# Mutating a nanobody against a bacterial copper-binding protein

The target was a copper-binding protein from the bacterial family Alcaligenaceae, and the sequence used may represent just one domain of it.

Target sequence: MKHSGVKKWAARGAALILATAAAVAAAAPSKPVEGEVRRIDVAAGTITLKHGPIPELELPAITLVYQVRDAGLVADVKPGDKVRFSADRIDGQYTLISITR

The site was built from strand residues (Arg38, Arg39, Thr48, Lys50, Ile62 through Val65, Arg89 and Tyr94) and a loop stretch comprising Leu59, Pro60 and Ala61. The binder was a 124-residue nanobody, numbered here sequentially rather than by an antibody scheme.

Starting nanobody: QVKLEESGGGLVQAGGSLRLSCAASERLSSSYAVAWFRQAPGAEREFVAVILWSSGSTYYADSVKGRFTISRDNAKVTVYLQMNNLKREDTAVYFCAVGRGSELVVPPAFYKYWGQGTQVTVSS

Co-folded model of the target and the binder:
Amino acid sequence: MKHSGVKKWAARGAALILATAAAVAAAAPSKPVEGEVRRIDVAAGTITLKHGPIPELELPAITLVYQVRDAGLVADVKPGDKVRFSADRIDGQYTLISITR
Amino acid sequence: QVKLEESGGGLVQAGGSLRLSCAASERLSSSYAVAWFRQAPGAEREFVAVILWSSGSTYYADSVKGRFTISRDNAKVTVYLQMNNLKREDTAVYFCAVGRGSELVVPPAFYKYWGQGTQVTVSS
């Protein structure tokens, strides 16, 4: 019975458990909030939104750039539109989840 | 017409501190946002921090939170950027910018007036 080899396997298993603890930070989208579309950059895949505070994202009232991972979400919006949207922080980036006029 | 002059840049070792100043040529009598941006060679301008002149409300880029502090002096019409625990990644030309608005604004396209920039170089 070789306890040194078993400890190496157990240590690697413990490291995997620590990695799963990081996954517990899986984000939930904000509740829908009101905003105004200030800019859409199709080539960059971004939308600039002016909005009030979003406590779920620790944001004050601010005009901020959001990533658009699904171009279809913004197909029918244009600068100046008043919208309701939800967002999340995915891989450290503010990301548009949903938007409606 | 608002003219902006940055000062306080220079060479500093990693872990060190610098304080940048941005002096405006005239009083900021309406709602303005005053921001610092930075640009490394070959990169786009990157937002660093913003302060609302009227309220003193602030917002910071994630890369500088806890290390940098933006502040203002109404009497001198000056905005400061205190930069602590500097890293090599902070090496850039730092620009002061002013935009009209009553709320915090991050995108550089919303800033009308820009300084000429001050170089910050962080050595190992």

At the outset, the nanobody's CDR3 loop ran along the target around Thr63. Its Tyr59, in CDR2, lay against the target's loop, and its framework Asp62 formed a salt bridge with the target's Arg89.

A script chose the mutations, and each variant was built on and compared with the best design so far, the incumbent. All structures and effects on binding here are a model's predictions, not measurements.

## Leu104 to Phe and Val106 to Leu

Both CDR3 residues made backbone hydrogen bonds with the target's Thr63. Leu104 also rested against the target's Pro60 and Ile62, and Val106 against its Ile62 and Leu64.

Predicted binding after these mutations was far weaker, and the variant could not be placed reliably. Two larger side chains may have crowded the backbone pairing, though either alone could have been responsible.

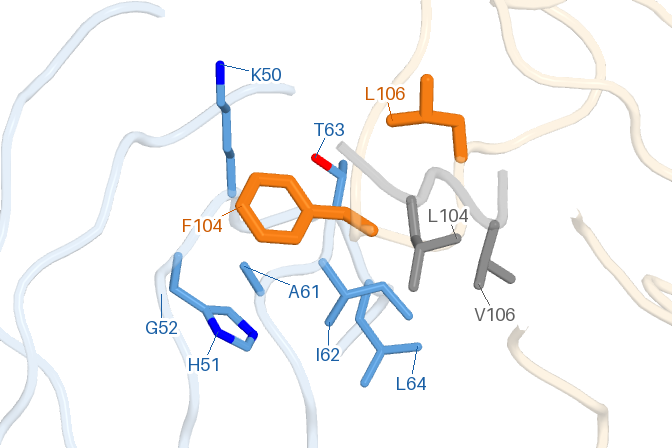
Leu104 to Phe and Val106 to Leu, laid onto the earlier pose, with old side chains gray, new ones orange and target residues, including Ile62, Thr63 and Leu64, blue. Here and below, any dashes link polar atoms that lie close in one sampled model; the text goes by what most predictions agree on, which may be fewer bonds.

## Leu104 to Glu, Val106 to Ile and Phe110 to Ala

This variant changed the same hydrophobic pair, plus CDR3's Phe110, which lay against the target's Arg38 and Thr48.

Predicted affinity declined steeply from the incumbent's, with no dependable binding geometry. Glutamate put a charge where a nonpolar contact had been, and alanine removed an aromatic ring. Both were plausible costs, but their shares were unclear.

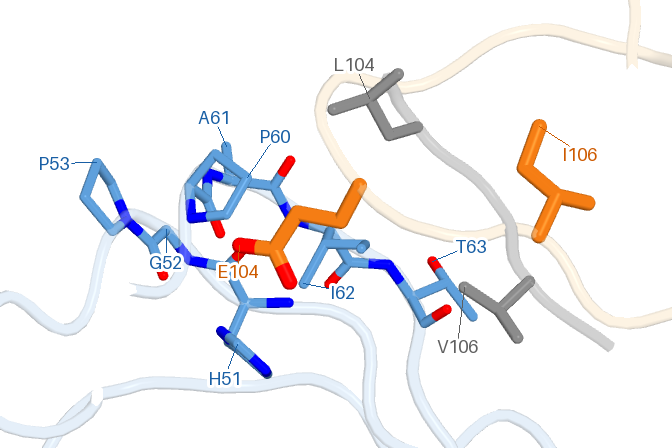
Leu104 to Glu and Val106 to Ile on the earlier pose, near the target's Pro60, Ile62 and Thr63.

## Leu104 to Val

Here the only change was to the leucine touching the target's Pro60 and Ile62.

What this did was sharply reduce predicted binding, leaving the complex unresolved. Valine is also hydrophobic, but it is shorter and branches next to the backbone. It probably could not reach far enough across those target residues, which suggested that hydrophobicity alone was insufficient.

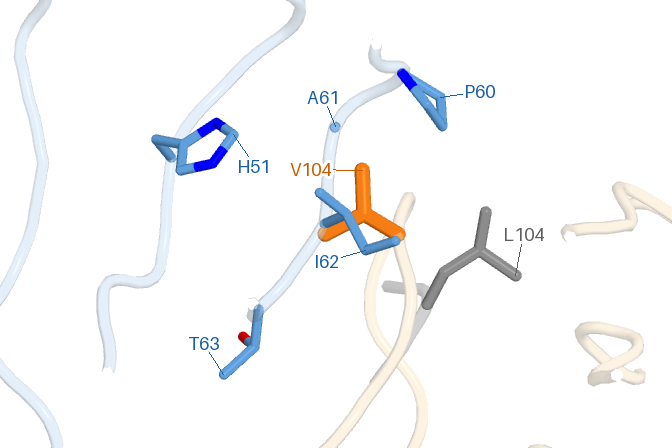
Leu104 to Val on the earlier pose, beside the target's Pro60, Ala61 and Ile62.

## Pro107 to Tyr and Phe110 to Tyr

In CDR3, Pro107 sat against the target's Thr63 and Val65, and Phe110 against its Arg38 and Thr48.

The predicted consequence for complex formation was a large loss, and no convincing arrangement emerged. Proline restricts the backbone, so replacing it may have loosened the loop while adding bulk. The extra hydroxyl at 110 was a smaller change, but could not be cleared of blame.

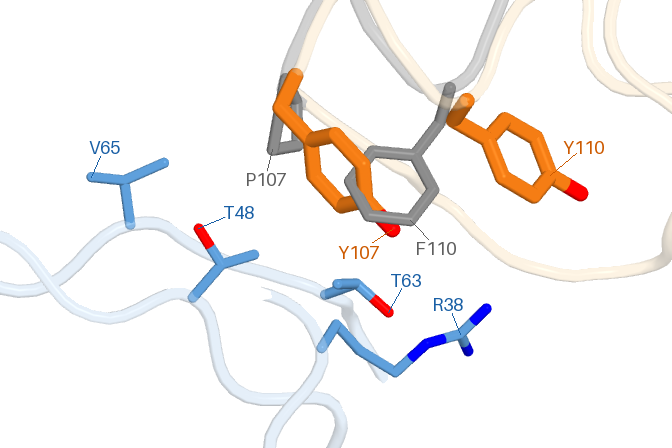
Pro107 to Tyr and Phe110 to Tyr with the target's Arg38, Thr48, Thr63 and Val65.

## Val106 to Gly, Pro107 to Gln and Phe110 to Gln

Together, these three binder residues covered the target's Ile62 through Val65, along with Arg38 and Thr48.

The mutations greatly weakened predicted affinity, and the nanobody's position became uncertain. Glycine and glutamine offer more flexibility and less nonpolar surface, so the loop probably lost both shape and packing.

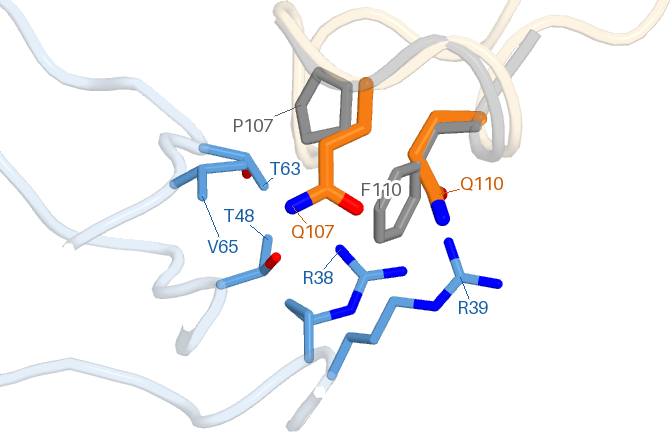
Pro107 to Gln and Phe110 to Gln on the earlier pose, near the target's Arg38, Thr48, Thr63 and Val65.

## Ser102 to Gly and Ala109 to Glu

Within CDR3, Ser102 had no consistent contact with the target, and Ala109 only grazed the target's Arg39.

In this variant, predicted recognition of the target improved, and it became the incumbent. Glu109 formed a salt bridge with Arg39, while Gly102 still made no lasting contact. The new charge pair was the most visible explanation, although glycine may also have helped the loop turn.

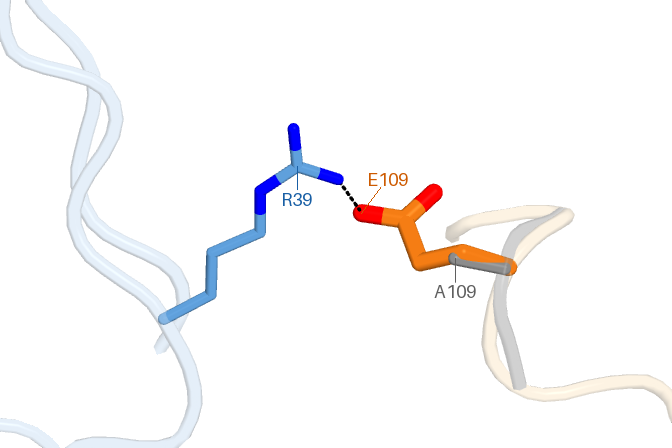
Ala109 to Glu beside the target's Arg39.

## Tyr59 to Gly, Glu109 to Leu and Phe110 to Leu

The binder's Tyr59 leaned on the target's Leu59, Pro60 and Ile62. Glu109 held the salt bridge to Arg39, and Phe110 met Arg38 and Thr48.

Binding after these mutations was predicted to be much weaker, with no credible placement. Two aromatic rings and a charge pair disappeared together, so the damage could have come from either end of the interface.

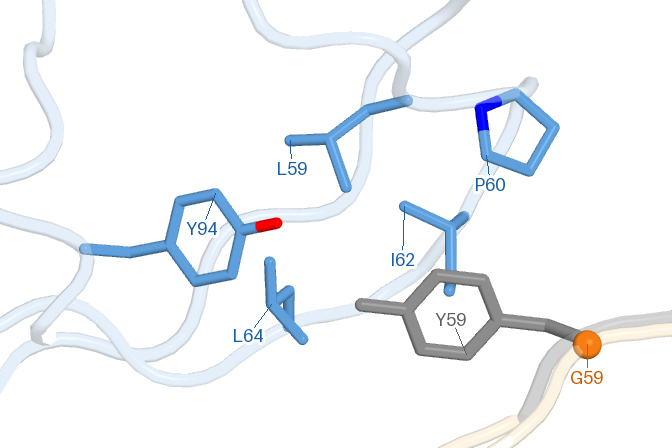
Tyr59 to Gly on the earlier pose, facing the target's Leu59, Pro60, Ile62 and Tyr94.

## Lys112 to Asp

Lys112, late in the binder's CDR3, had no regular partner on the target.

Predicted affinity improved over the incumbent's, and the mutation was carried forward with Gly102 and Glu109. Asp112 had no regular partner either, so direct contacts did not explain the gain. A negative charge might have suited a site rich in arginine, or altered the loop's own conformation.

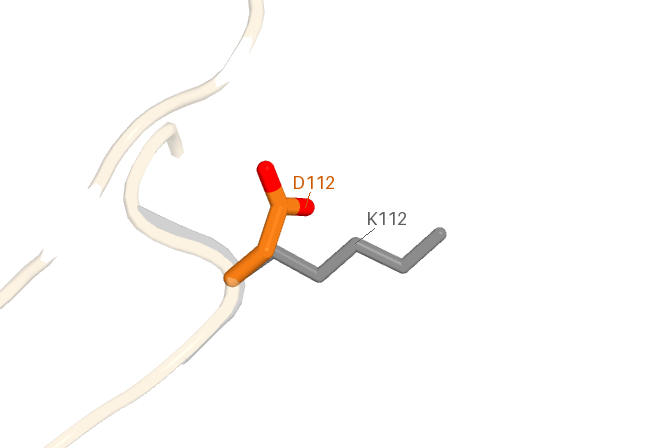
Lys112 to Asp, with no target residue close enough to draw.

## Leu104 to Phe

This time phenylalanine came alone, replacing the leucine that contacted the target's Pro60 and Ile62.

It left predicted binding about as it was, and the incumbent stayed. Phe104 kept those contacts and the backbone hydrogen bond with Thr63, so the position apparently had room for a ring. That cast suspicion on Val106 to Leu in the first variant, although the background had since changed.

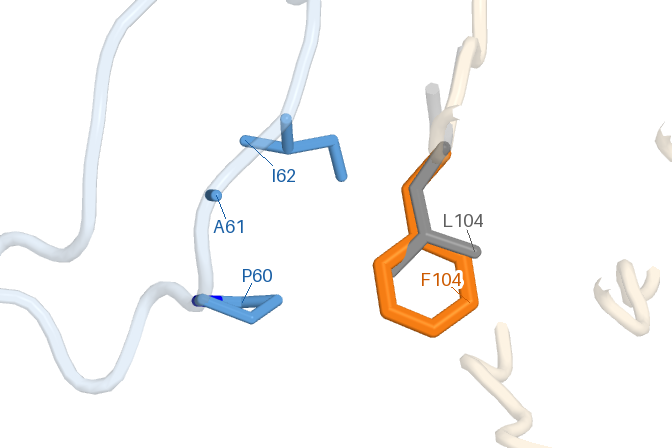
Leu104 to Phe against the target's Pro60, Ala61 and Ile62.

## Pro107 to Ala and Phe110 to Met

These mutations replaced the proline over the target's Thr63 and Val65 and the phenylalanine over its Arg38 and Thr48.

For complex formation, the prediction was a heavy loss, with no settled way of binding. Both replacements were nonpolar, so the missing ingredient may have been proline's rigidity, phenylalanine's flat face, or both.

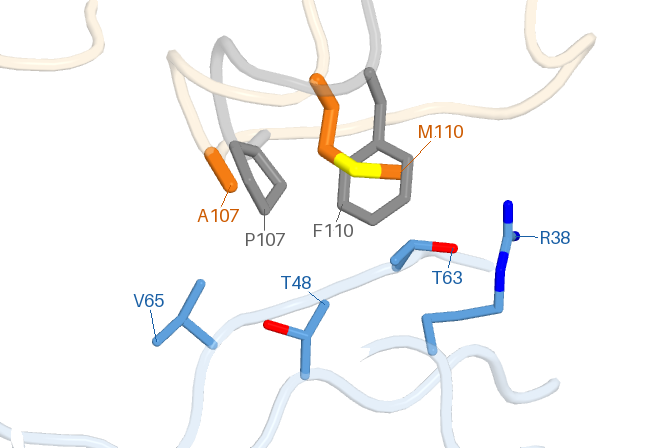
Pro107 to Ala and Phe110 to Met near the target's Arg38, Thr48, Thr63 and Val65.

## Tyr32 to Asp

Tyr32 sat in the binder's CDR1, without persistent contact with the target.

The mutation left predicted affinity essentially as it was and was not kept. Asp32 did not engage the target either. Adding negative charge was evidently no general recipe, even against this arginine-rich site.

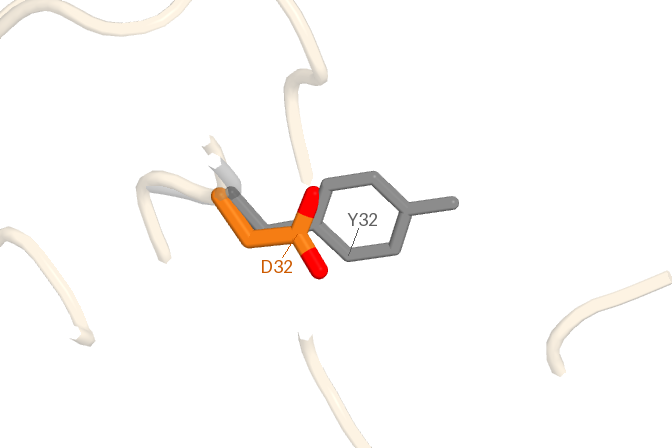
Tyr32 to Asp, with no target residue near enough to show.

## Tyr32 to Asp, Gly99 to Ala and Leu104 to Phe

Neither Tyr32 nor Gly99, near the start of CDR3, steadily touched the target. Leu104 lay on the target's Pro60 and Ile62.

Predicted recognition was roughly equal to the incumbent's, and the variant was set aside. Phe104 preserved leucine's contacts, while Asp32 and Ala99 added none. The binder's Glu103 lost a salt bridge to the target's Arg38 and a hydrogen bond to Thr63 that it had made in the incumbent, suggesting that these were dispensable or compensated for.

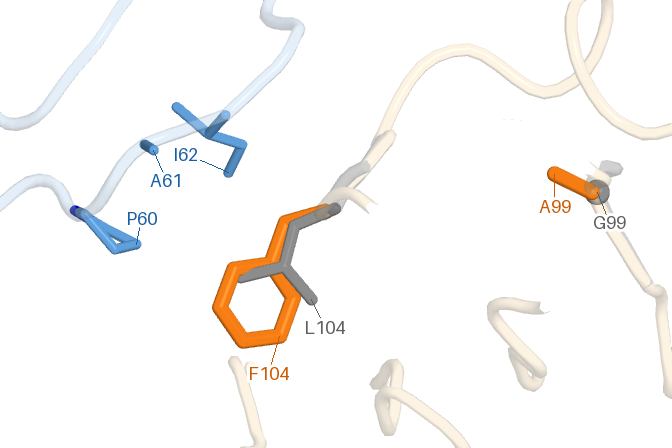
Leu104 to Phe and Gly99 to Ala, with the target's Pro60, Ala61 and Ile62.

## Ser31 to Arg

Ser31 was another CDR1 residue with no stable hold on the target.

Predicted binding after this mutation was about the same, so the incumbent remained. Arg31 found no lasting partner, and was probably too far from the site for its size or charge to matter.

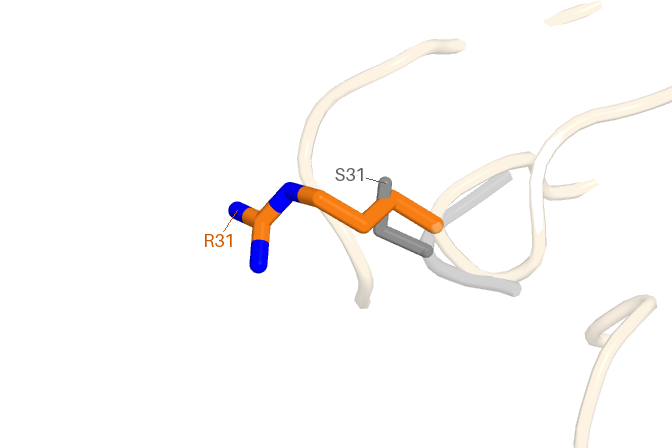
Ser31 to Arg, with no target residue within drawing range.

## Tyr59 to Asp, Leu104 to Ser and Val105 to Ile

The binder's Tyr59 and Leu104 shared the target's Pro60 and Ile62, with Tyr59 also reaching its Leu59. Val105, in CDR3, rested on the target's Thr63.

Predicted affinity fell far below the incumbent's, and no trustworthy complex emerged. Small polar side chains probably left the hydrophobic patch uncovered. The milder change at 105 could not be judged separately.

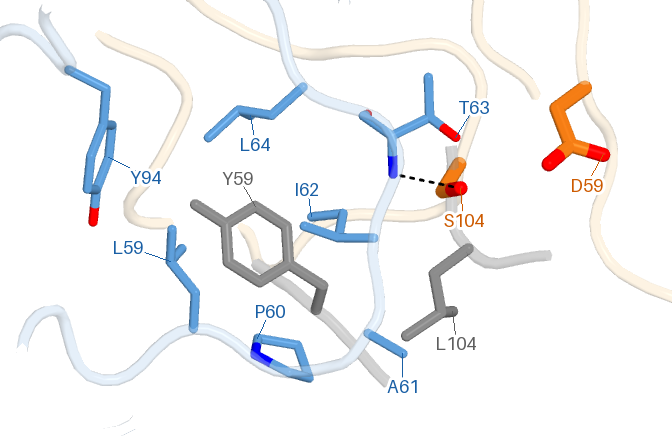
Leu104 to Ser and Tyr59 to Asp around the target's Leu59, Pro60 and Ile62.

## Pro107 to Gly and Phe110 to Ser

Again the binder's Pro107 was the contact for the target's Thr63 and Val65, and Phe110 for its Arg38 and Thr48.

The effect was to cut predicted binding drastically, with no well-defined orientation. Glycine frees the backbone and serine covers little surface. With large, medium and small replacements all faring poorly, the original pair's particular shape seemed to matter.

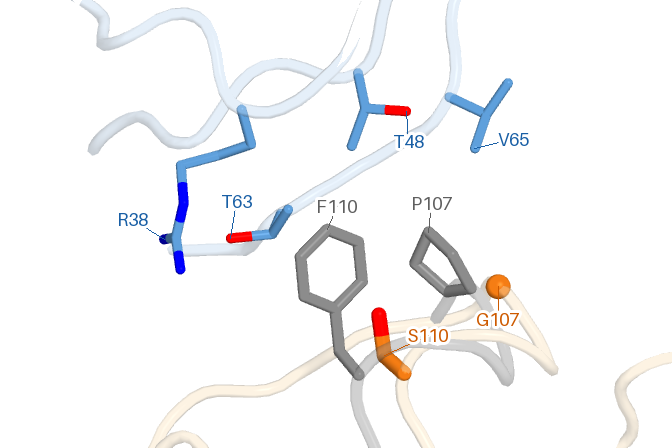
Pro107 to Gly and Phe110 to Ser by the target's Arg38, Thr48, Thr63 and Val65.

## Ala33 to Ile, Gly99 to Ala and Leu104 to Phe

Ala33 in CDR1 and Gly99 in CDR3 made no steady contact with the target, while Leu104 touched its Pro60 and Ile62.

The predicted consequence for complex formation was a gain, and all three mutations entered the incumbent. Phe104 retained leucine's contacts, and neither Ile33 nor Ala99 gained any. The binder's Glu103 gave up its interactions with the target's Arg38, Lys50 and Thr63, and lay against Ala61.

These contacts did not explain the gain. Ala99 and Phe104 had made little difference alongside Asp32, which pointed toward Ile33, perhaps supporting CDR3 from within the nanobody. However, Ile33 was never tested alone.

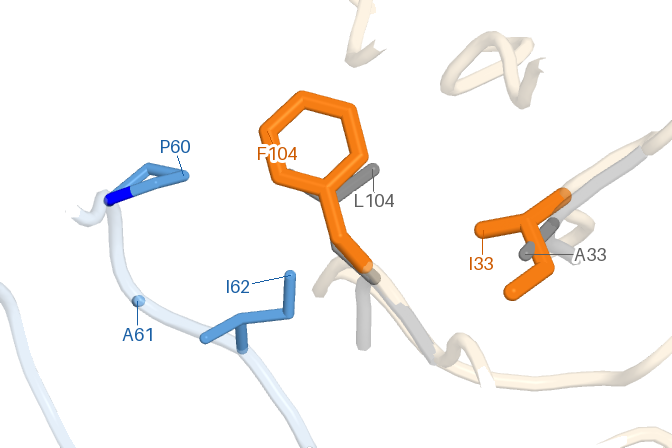
Leu104 to Phe and Ala33 to Ile, with the target's Pro60, Ala61 and Ile62.

## Phe104 to Asp, Val106 to Gln and Phe110 to Trp

The binder's Phe104 and Val106 covered the target's Pro60, Ile62 and Leu64 and paired with Thr63's backbone. Phe110 lay on its Arg38 and Thr48.

These mutations severely weakened predicted affinity, and the variant had no reliable fit. Polar groups probably suited the hydrophobic patch poorly, and tryptophan may have been too bulky, but the effects could not be separated.

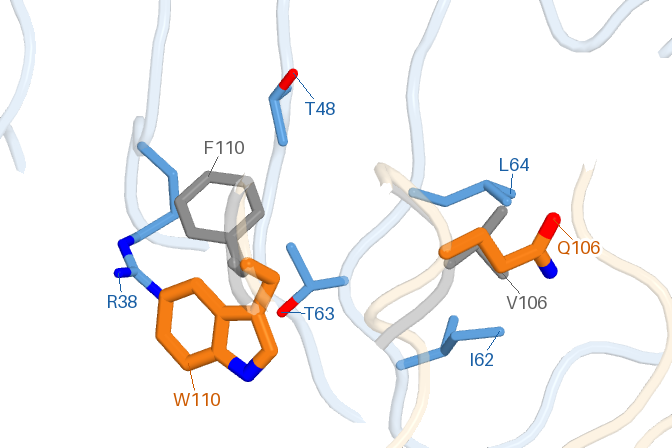
Phe110 to Trp and Val106 to Gln on the earlier pose, near the target's Arg38, Thr48, Ile62 and Leu64.

## The final design and what the target wants

The best design carried Ala33 to Ile, Gly99 to Ala, Ser102 to Gly, Leu104 to Phe, Ala109 to Glu and Lys112 to Asp. Its interface was confidently modelled, and its predicted binding was far better than the starting nanobody's.

Final nanobody: QVKLEESGGGLVQAGGSLRLSCAASERLSSSYIVAWFRQAPGAEREFVAVILWSSGSTYYADSVKGRFTISRDNAKVTVYLQMNNLKREDTAVYFCAVARGGEFVVPPEFYDYWGQGTQVTVSS

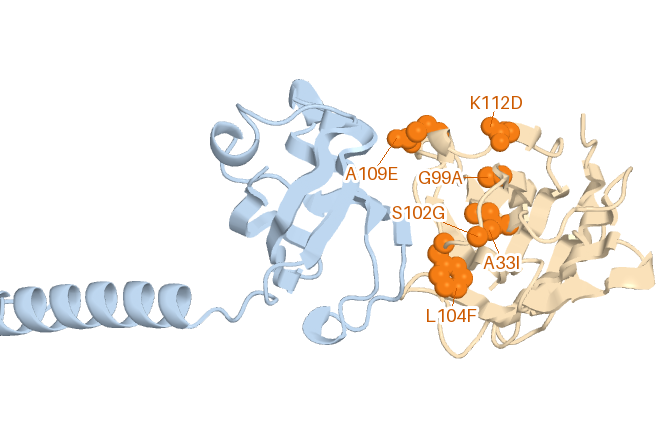
The final complex, with the target pale blue, the nanobody pale orange and side chains that differ from the start as orange spheres.

The predictions favored a CDR3 that paired with the backbone of the target's Thr63 through binder positions 104 and 106, with Val105 resting on that threonine. Position 104 needed a sizeable hydrophobic side chain, leucine or phenylalanine, over the target's Pro60 and Ile62.

They also favored keeping the binder's Tyr59 on the target's loop, Val106 on Ile62 and Leu64, Pro107 on Thr63 and Val65, and Phe110 on Arg38 and Thr48. Every variant altering these fared far worse, though none changed one in isolation.

At the edges, the preferred designs set acidic residues against the target's arginines: Glu109 with Arg39, and the untested Asp62 with Arg89. Asp112 helped without a direct contact, and Ile33 may have too. The changes to avoid, on these predictions, were shortening the side chain at 104, putting polar groups on the hydrophobic patch, and replacing Pro107 and Phe110 together.